# Mutating a nanobody against FliS

The target is the flagellar export chaperone FliS from Domibacillus.

Target sequence: MNRKQAREMYVQNAIATASPVEMASLLLQESIKCMKKAKVSMEGSNRFEQNLHLKRAQQCIMEIVPFLNEKTKEGQSVSIVYRRINAMLVEANVKSDLVLIDEAERMVSSLYQAWQDSRKPQ

Starting nanobody, numbered sequentially along the chain: QVQLVESGGGLVQAGGSLRLSCAASGRTFSIYSMGWFRQAPGKERDIVAAIFVRIGLAYYADSVKGRFTISRDNAKNTVYLQMNSLKPEDTAVYYCNAQPYRRGTTSLETSWGQGTQVTVSS

Structure prediction before any mutation:
């Protein structure tokens, strides 16, 4: 099993609900969009817009957690990652830290790819 | 725990419009997302549109994006699917779906409606 297949299996085992993978992907896409807008706001010193976009990104990230089956080790592990990303976004907002947003965005993009890979036709 | 009743289906000419309704009752405070799935003869049930109740983010399948709009009336615990520019390929039984929050050790079930037929004639 290669790393891509292992990541796909990991994500599938963490799914706790009947909701389609497409809905989880939508939350991640919206979060990425909001992080990009937050970076623009930060570069323009627009604290109000920065906070608005980062709080929206956090909402999207944390909305994924109910999809996860936290009764399994896989669900617990994935849940920790989402909570860590949320904490990174909180810190980035407080410190106006572009590097930390870039790191969070990369982590979310990797998770998004994992969810997309789990949608493959059989 | 949650009961769903769909209405609004029927026969319509291509290019026409229909509005589906799905009223939820019972433990509606536990609803995480609501949405619409459809199943054409000989095909699997596929997601059409969904909405995250708490954050209001809507998802649309690519095949309906721009033509269909999902909305929710929180006071009535009702979700609507406005279907415009209907095509013969939209012909299917449309099912309402409600997915509950997952919390603690208690397992909650996804709820499905009985389905409503939508037929689009050419």
């Amino acid at each position: 099993m290669n790393r891509k297949q292992a990541r796909e299996m990991y994500v599938q085992n963490a799914i706790a609900t009947a909701s389609p993978v497409e809905m989880a992907s939508l939350l991640l896409q919206e979060s990425i969009k909001c992080m990009k807008k937050a970076k623009v706001s930060m570069e323009g010193s627009n604290r109000f817009e920065q906070n608005l976009h980062l709080k929206r990104a956090q909402q999207c990230i944390m909305e994924i957690v109910p999809f996860l089956n936290e009764k399994t080790k896989e669900g617990q592990s994935v849940s920790i990652v989402y909570r860590r990303i949320n904490a990174m976004l909180v810190e980035a907002n407080v410190k106006s830290d572009l590097v930390l947003i870039d790191e969070a965005e990369r982590m979310v993009s990797s998770l998004y790819q994992a969810w997309q890979d789990s949608r493959k036709p059989q | 725990q949650v009961q769903l009743v769909e209405s609004g289906g029927g026969l319509v000419q291509a290019g026409g419009s229909l509005r589906l309704s799905c009223a939820a009752s019972g433990r509606t405070f536990s609803i995480y997302s609501m949405g619409w799935f459809r199943q054409a003869p000989g095909k699997e049930r596929d997601i059409v549109a969904a909405i995250f109740v708490r954050i209001g983010l809507a998802y649309y399948a690519d095949s309906v994006k721009g033509r269909f709009t999902i909305s929710r009336d929180n006071a009535k615990n009702t979700v609507y699917l406005q279907m415009n520019s209907l095509k013969p390929e939209d012909t299917a039984v449309y099912y309402c779906n409600a997915q509950p929050y997952r919390r603690g050790t208690t397992s909650l079930e996804t709820s499905w409606g009985q389905g409503t037929q939508v037929t689009v004639s050419s």

All structures and binding outcomes here are computed predictions, not assay measurements.

## Step 1: Y32N, F52L, I55Q

The model says Y32N, F52L and I55Q together greatly weaken the interface. In the starting nanobody, Tyr32 of CDR1 hydrogen-bonds to the backbone of the target's Glu63 and lies against Pro66 and Phe67. In CDR2, Phe52 covers the target's Met23, Leu27 and Phe67, while Ile55 hydrogen-bonds through its backbone to Arg56. The mutant has no reliable pose. Lost nonpolar surface is a plausible cause, but no single mutation can be blamed.

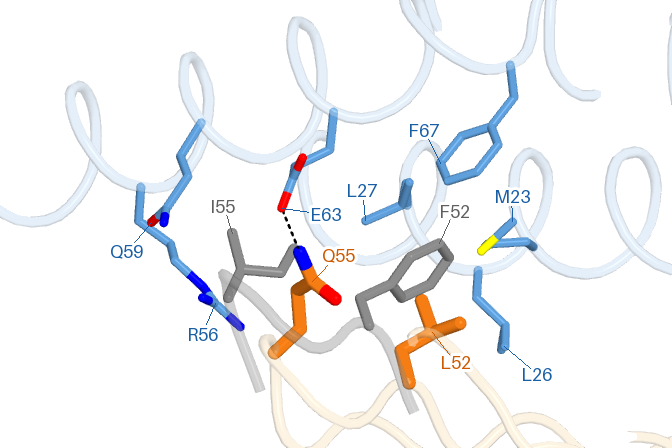
F52L and I55Q near the target's Met23, Leu27 and Glu63, with old side chains gray, new ones orange and target residues blue. Each close-up shows one of several predicted models, with close polar atoms joined by dashes; a bond that most other predictions lack is treated as absent in the text.

## Step 2: Q99L

When you put Q99L into the binder, predicted affinity falls sharply, and no convincing complex emerges. Gln99 of CDR3 hydrogen-bonds to Thr17 and Ser19 in a target loop. Leucine's side chain cannot, which probably explains the loss.

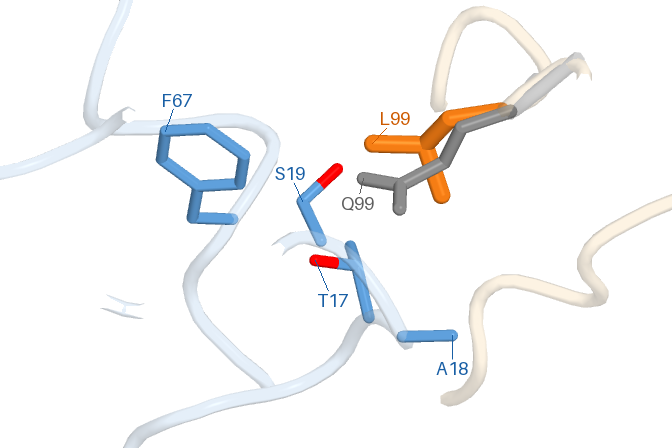
Q99L overlaid on the earlier pose, near the target's Thr17 and Ser19.

## Step 3: T110D

Apply T110D, and binding is expected to go up. Neither threonine nor aspartate holds a steady target contact from this CDR3 position. Elsewhere, the binder's Phe52 leaves the target's Phe67, and its Arg54 loses a salt bridge to Glu63, so the contacts don't explain the gain. This mutant becomes the baseline.

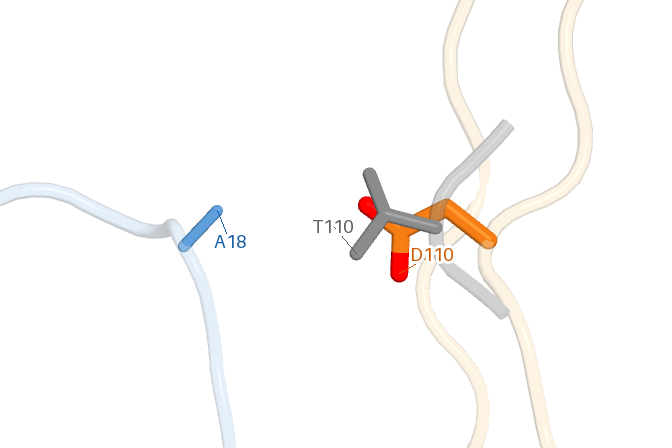
T110D with the target's Ala18.

## Step 4: Y32K, I55F, R102L

Y32K, I55F and R102L on the binder: predicted binding far below the baseline, with no trustworthy pose. Lysine replaces the ring that rests on the target's Pro66 and Phe67, phenylalanine adds bulk beside its Cys60 and Glu63, and leucine replaces the CDR3 arginine that hydrogen-bonds to its Ala16 backbone. Any of these could matter.

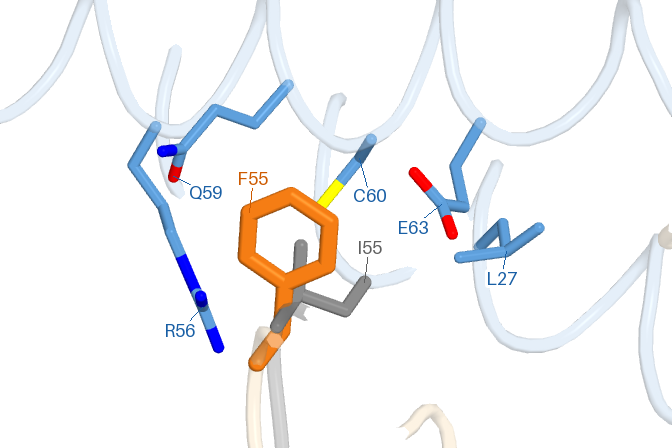
I55F overlaid on the earlier pose, near the target's Arg56, Cys60 and Glu63.

## Step 5: Q99D

The model says Q99D weakens the interface. Aspartate keeps no steady target contact, so the hydrogen bonds to Thr17 and Ser19 go. The nanobody shifts, regaining the salt bridge from its Arg54 but pulling its Ala50 off the target's Met23. Taken with Q99L, this suggests the position needs both glutamine's reach and its amide.

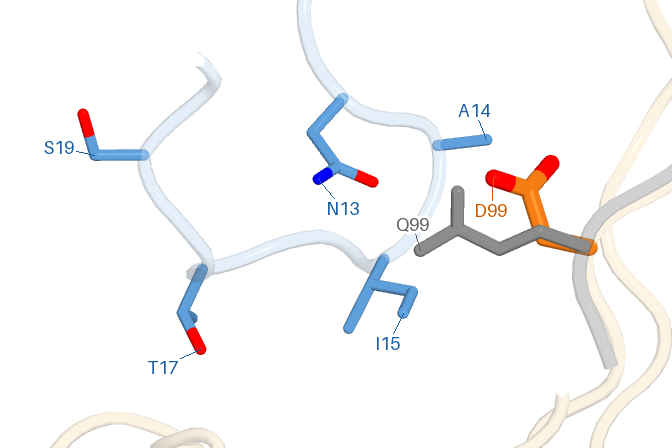
Q99D near the target's Thr17 and Ser19.

## Step 6: I55F

With I55F alone in the binder, predicted affinity drops steeply and the model cannot settle on a pose. Ile55 nestles against Cys60 and Glu63 on a target helix, where a rigid ring may not fit. This mutation could have been enough to sink step 4.

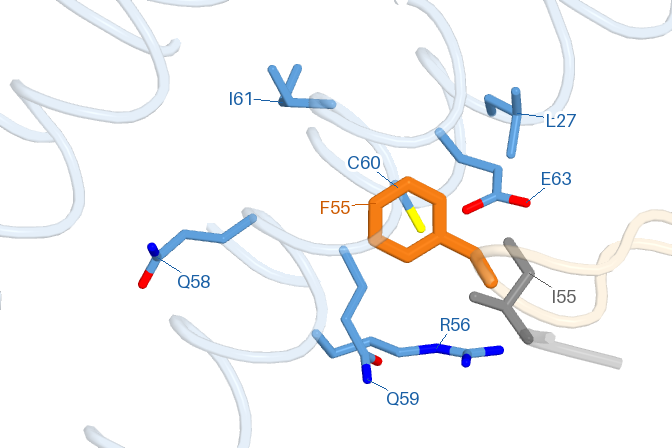
I55F overlaid on the earlier pose, near the target's Gln59, Cys60 and Glu63.

## Step 7: Y32F, R102K, T105S

If Y32F, R102K and T105S are applied, binding is predicted to go down. Without a hydroxyl, the binder's Phe32 still meets Glu63 and Phe67 but loses the hydrogen bond and the Pro66 contact. Lys102 only grazes the target's Ala16 and Thr17, and Ser105 gives up a faint touch on its Lys71. The pose shifts and the Arg54 salt bridge returns. The lost hydrogen bonds may contribute, though the mutations can't be separated.

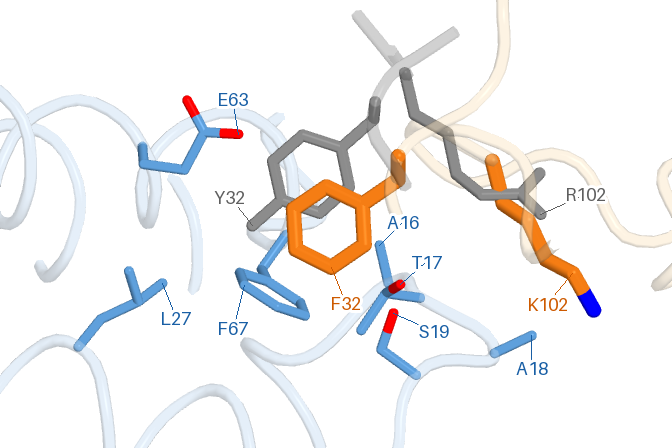
Y32F and R102K near the target's Ala16, Glu63 and Phe67.

## Step 8: R54I, L57G, Q99Y

R54I, L57G and Q99Y on the binder: computed binding far under the baseline, and no dependable pose. Arg54 now only brushes the target's Glu63, but Leu57 of CDR2 sits on its Leu26, Leu27 and Glu30, and glycine leaves nothing to fill that space. Gln99 also loses its amide, so there are several suspects.

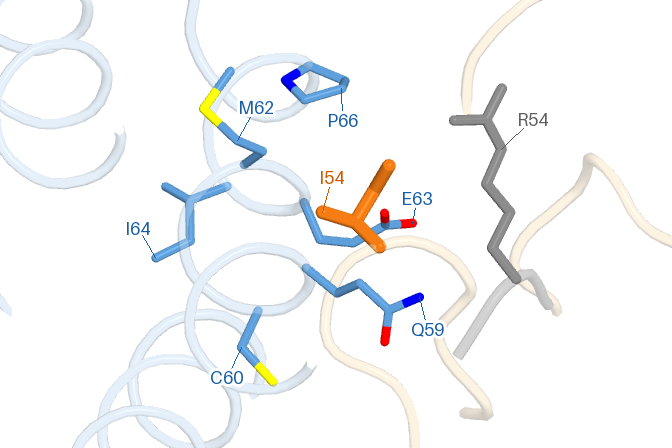
R54I overlaid on the earlier pose, near the target's Gln59, Glu63 and Pro66.

## Step 9: G104V

The model says G104V leaves the interface about as strong as before. Gly104 of CDR3 skims the target's Asn69, Glu70 and Lys71, while valine settles against Lys71. The binder regains contact with Phe67 but loses some with Ala16, Pro20 and Met23, perhaps an even trade. The baseline stays.

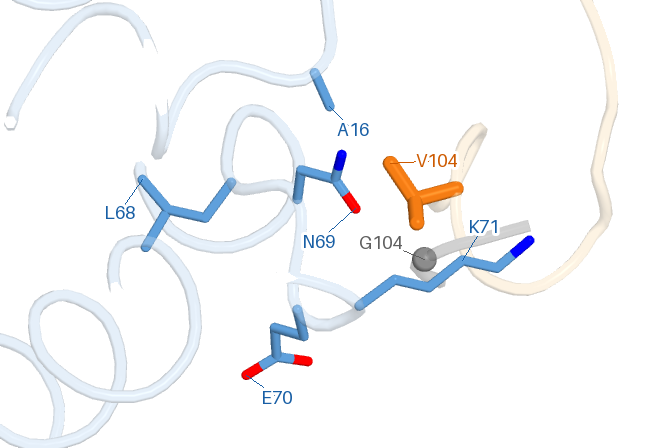
G104V near the target's Asn69, Glu70 and Lys71.

## Step 10: L57Y

Put L57Y into the binder, and predicted affinity falls a long way, with no credible pose. Leucine suits the greasy patch formed by the target's Leu26 and Leu27. Tyrosine is longer, flatter and polar at the tip, and probably fits it poorly.

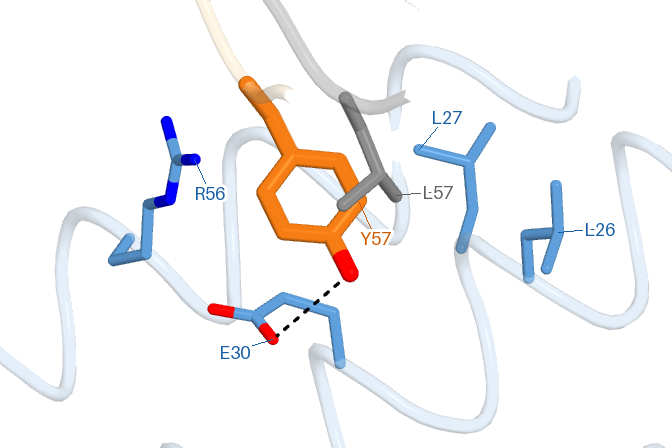
L57Y near the target's Leu26, Leu27 and Glu30.

## Step 11: Y32I

If Y32I is applied, binding should stay roughly flat, by the model's estimate. Of tyrosine's target partners, isoleucine keeps only Pro66. The nanobody shifts, bringing its framework residues Phe37 and Ile47 onto the target's Ser19, which may compensate. The tyrosine hydrogen bond thus looks dispensable, but the mutation is not kept.

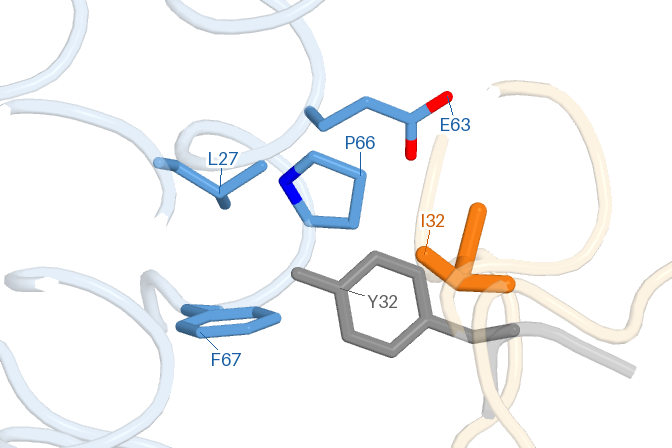
Y32I near the target's Glu63, Pro66 and Phe67.

## Step 12: L57Q

L57Q on the binder: predicted binding well below the baseline, a large loss with no reliable pose. Glutamine is near leucine in size but would set a polar amide against the target's Leu26 and Leu27. Together with L57Y, this suggests that both shape and hydrophobicity count.

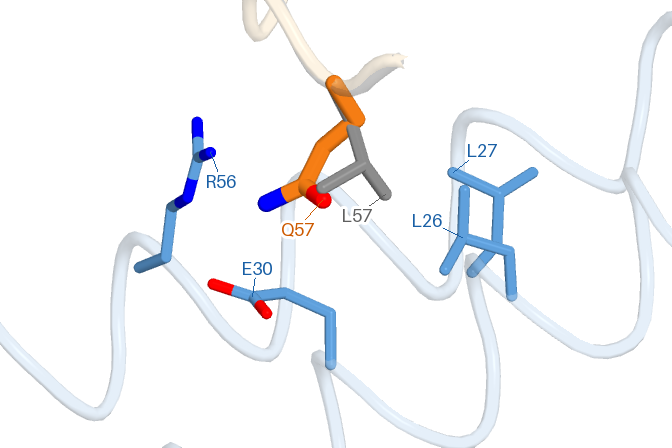
L57Q overlaid on the earlier pose, near the target's Leu26, Leu27 and Glu30.

## Step 13: S33D

The model says S33D severely weakens the interface, and it finds no clear way to dock the mutant. Ser33 of CDR1 makes only glancing contact with the target's Met23. Burying a charge beside that nonpolar side chain is likely costly.

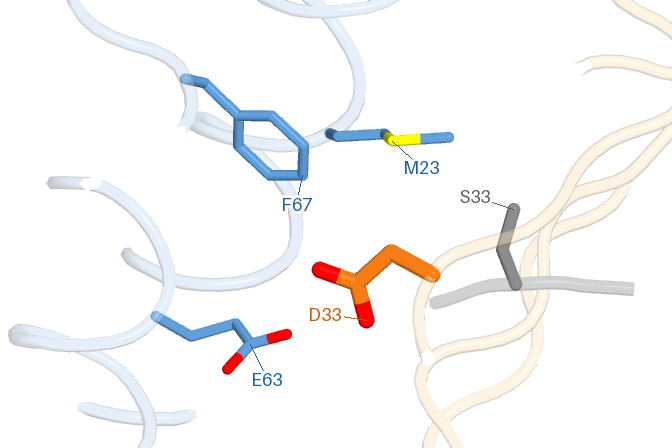
S33D near the target's Met23, Glu63 and Phe67.

## Step 14: Y32E, L57R, Y59F

When you put Y32E, L57R and Y59F into the binder, predicted affinity plunges and the pose becomes uncertain. Glutamate would bring like charge near the target's Glu63, and arginine would put charge on its leucine patch. Tyr59 of CDR2, which lies on the target's Glu22, Met23 and Leu26, loses only a hydroxyl. The new charges are the likelier cause, though neither is tested alone.

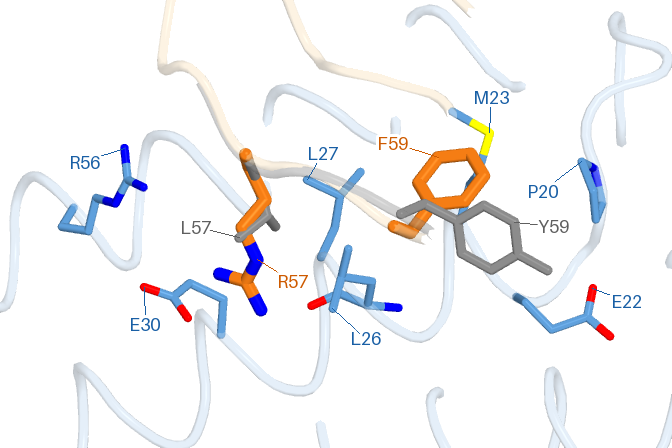
L57R and Y59F overlaid on the earlier pose, near the target's Glu22, Leu26 and Leu27.

## Step 15: P100V, T105S, T106S

Apply P100V, T105S and T106S, and binding is predicted to go up substantially. These CDR3 residues hardly meet the target. Position 100 has no steady contact before or after, both threonines had only brushed the target's Lys71, and Ser106 now skims its Pro66 and Glu70.

The pose shifts, however. The binder's Phe37 moves onto the target's Ala18 and Ser19, and its Ile47 trades Pro20 for Ser19, while Gln99 gives up its bond to Ser19. Removing a proline and two branched side chains may let CDR3 settle differently, but the credit belongs to the set. All three join the baseline.

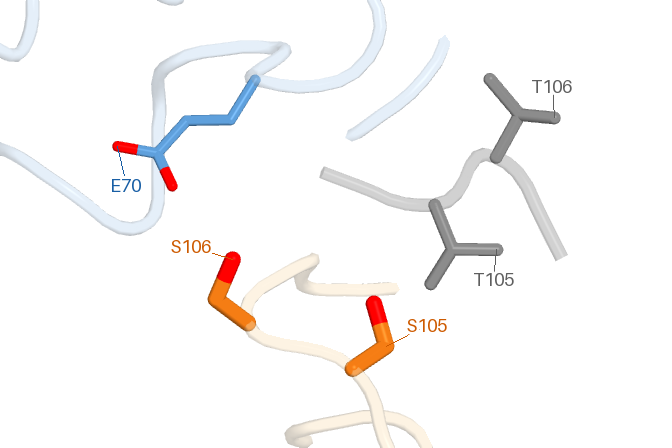
T105S and T106S near the target's Glu70, with the old binder overlaid on the new pose.

## Step 16: E109S

E109S on the binder: predicted binding level with the baseline. Glu109 of CDR3 just reaches the target's Ala16, and serine just reaches Thr17. The position seems peripheral, and the mutation is dropped.

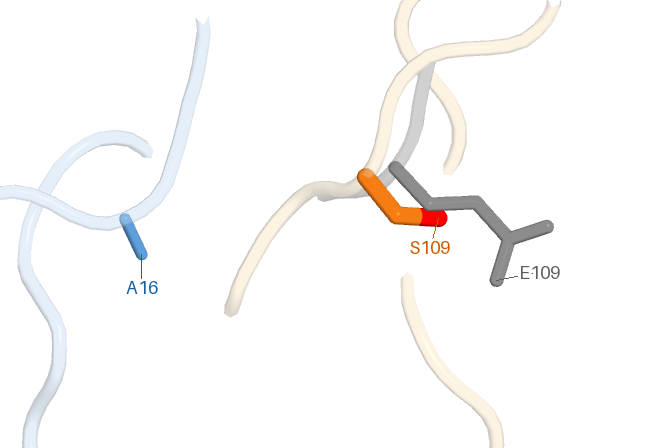
E109S with the target's Ala16.

## Step 17: I55P, L57F, D110E

The model says I55P, L57F and D110E weaken the interface badly, leaving no convincing pose. Proline lacks a backbone NH and could disrupt the binder's hydrogen bond to the target's Arg56, while phenylalanine puts another ring on the leucine patch. In this baseline, Asp110 rests on the target's Thr17 and hydrogen-bonds to its Ala18 backbone, so a longer glutamate might overshoot. Their separate effects are unknown.

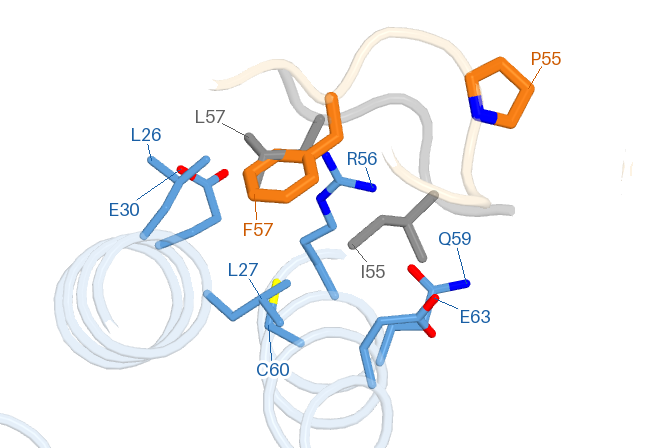
I55P and L57F overlaid on the earlier pose, near the target's Leu26, Leu27 and Arg56.

## What FliS wants from a binder

The best design carries P100V, T105S, T106S and T110D. It is predicted to bind far better than the start, with moderate confidence in the modelled interface.

Final sequence: QVQLVESGGGLVQAGGSLRLSCAASGRTFSIYSMGWFRQAPGKERDIVAAIFVRIGLAYYADSVKGRFTISRDNAKNTVYLQMNSLKPEDTAVYYCNAQVYRRGSSSLEDSWGQGTQVTVSS

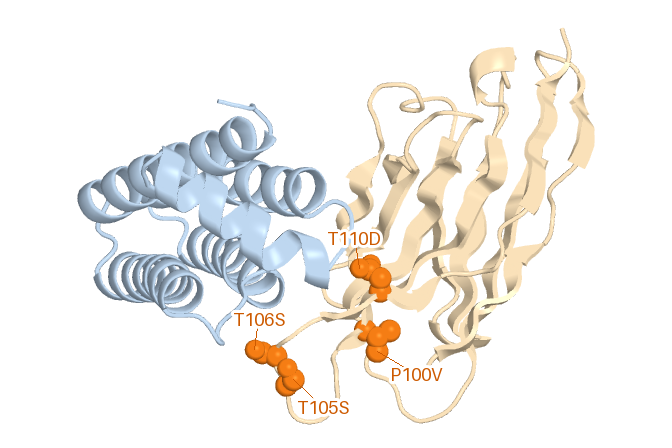
The final complex, with the target pale blue, the binder pale orange and side chains that differ from the start as orange spheres.

On the target's helices, the predictions favor keeping the binder's nonpolar contacts: Leu57 on Leu26 and Leu27, Ile55 against Gln59 and Glu63, Phe52 on Met23 and Leu27, and Tyr59 on Glu22 and Leu26. Binder position 32 accepts tyrosine or isoleucine against Pro66. Arg54 pairs with the target's Glu63, though that bridge does not track the outcomes.

At the target's loop from Thr17 to Ser19, they favor Gln99 and Asp110, both hydrogen-bonded to the Ala18 backbone in the final model, with the binder's Phe37, Ile47, Leu108 and Trp112 packed around them.

The predictions argue against rings at binder positions 55 and 57, a polar side chain at 57, aspartate at 33, and replacing Gln99. The predicted gains come from CDR3 positions that had little direct contact when mutated.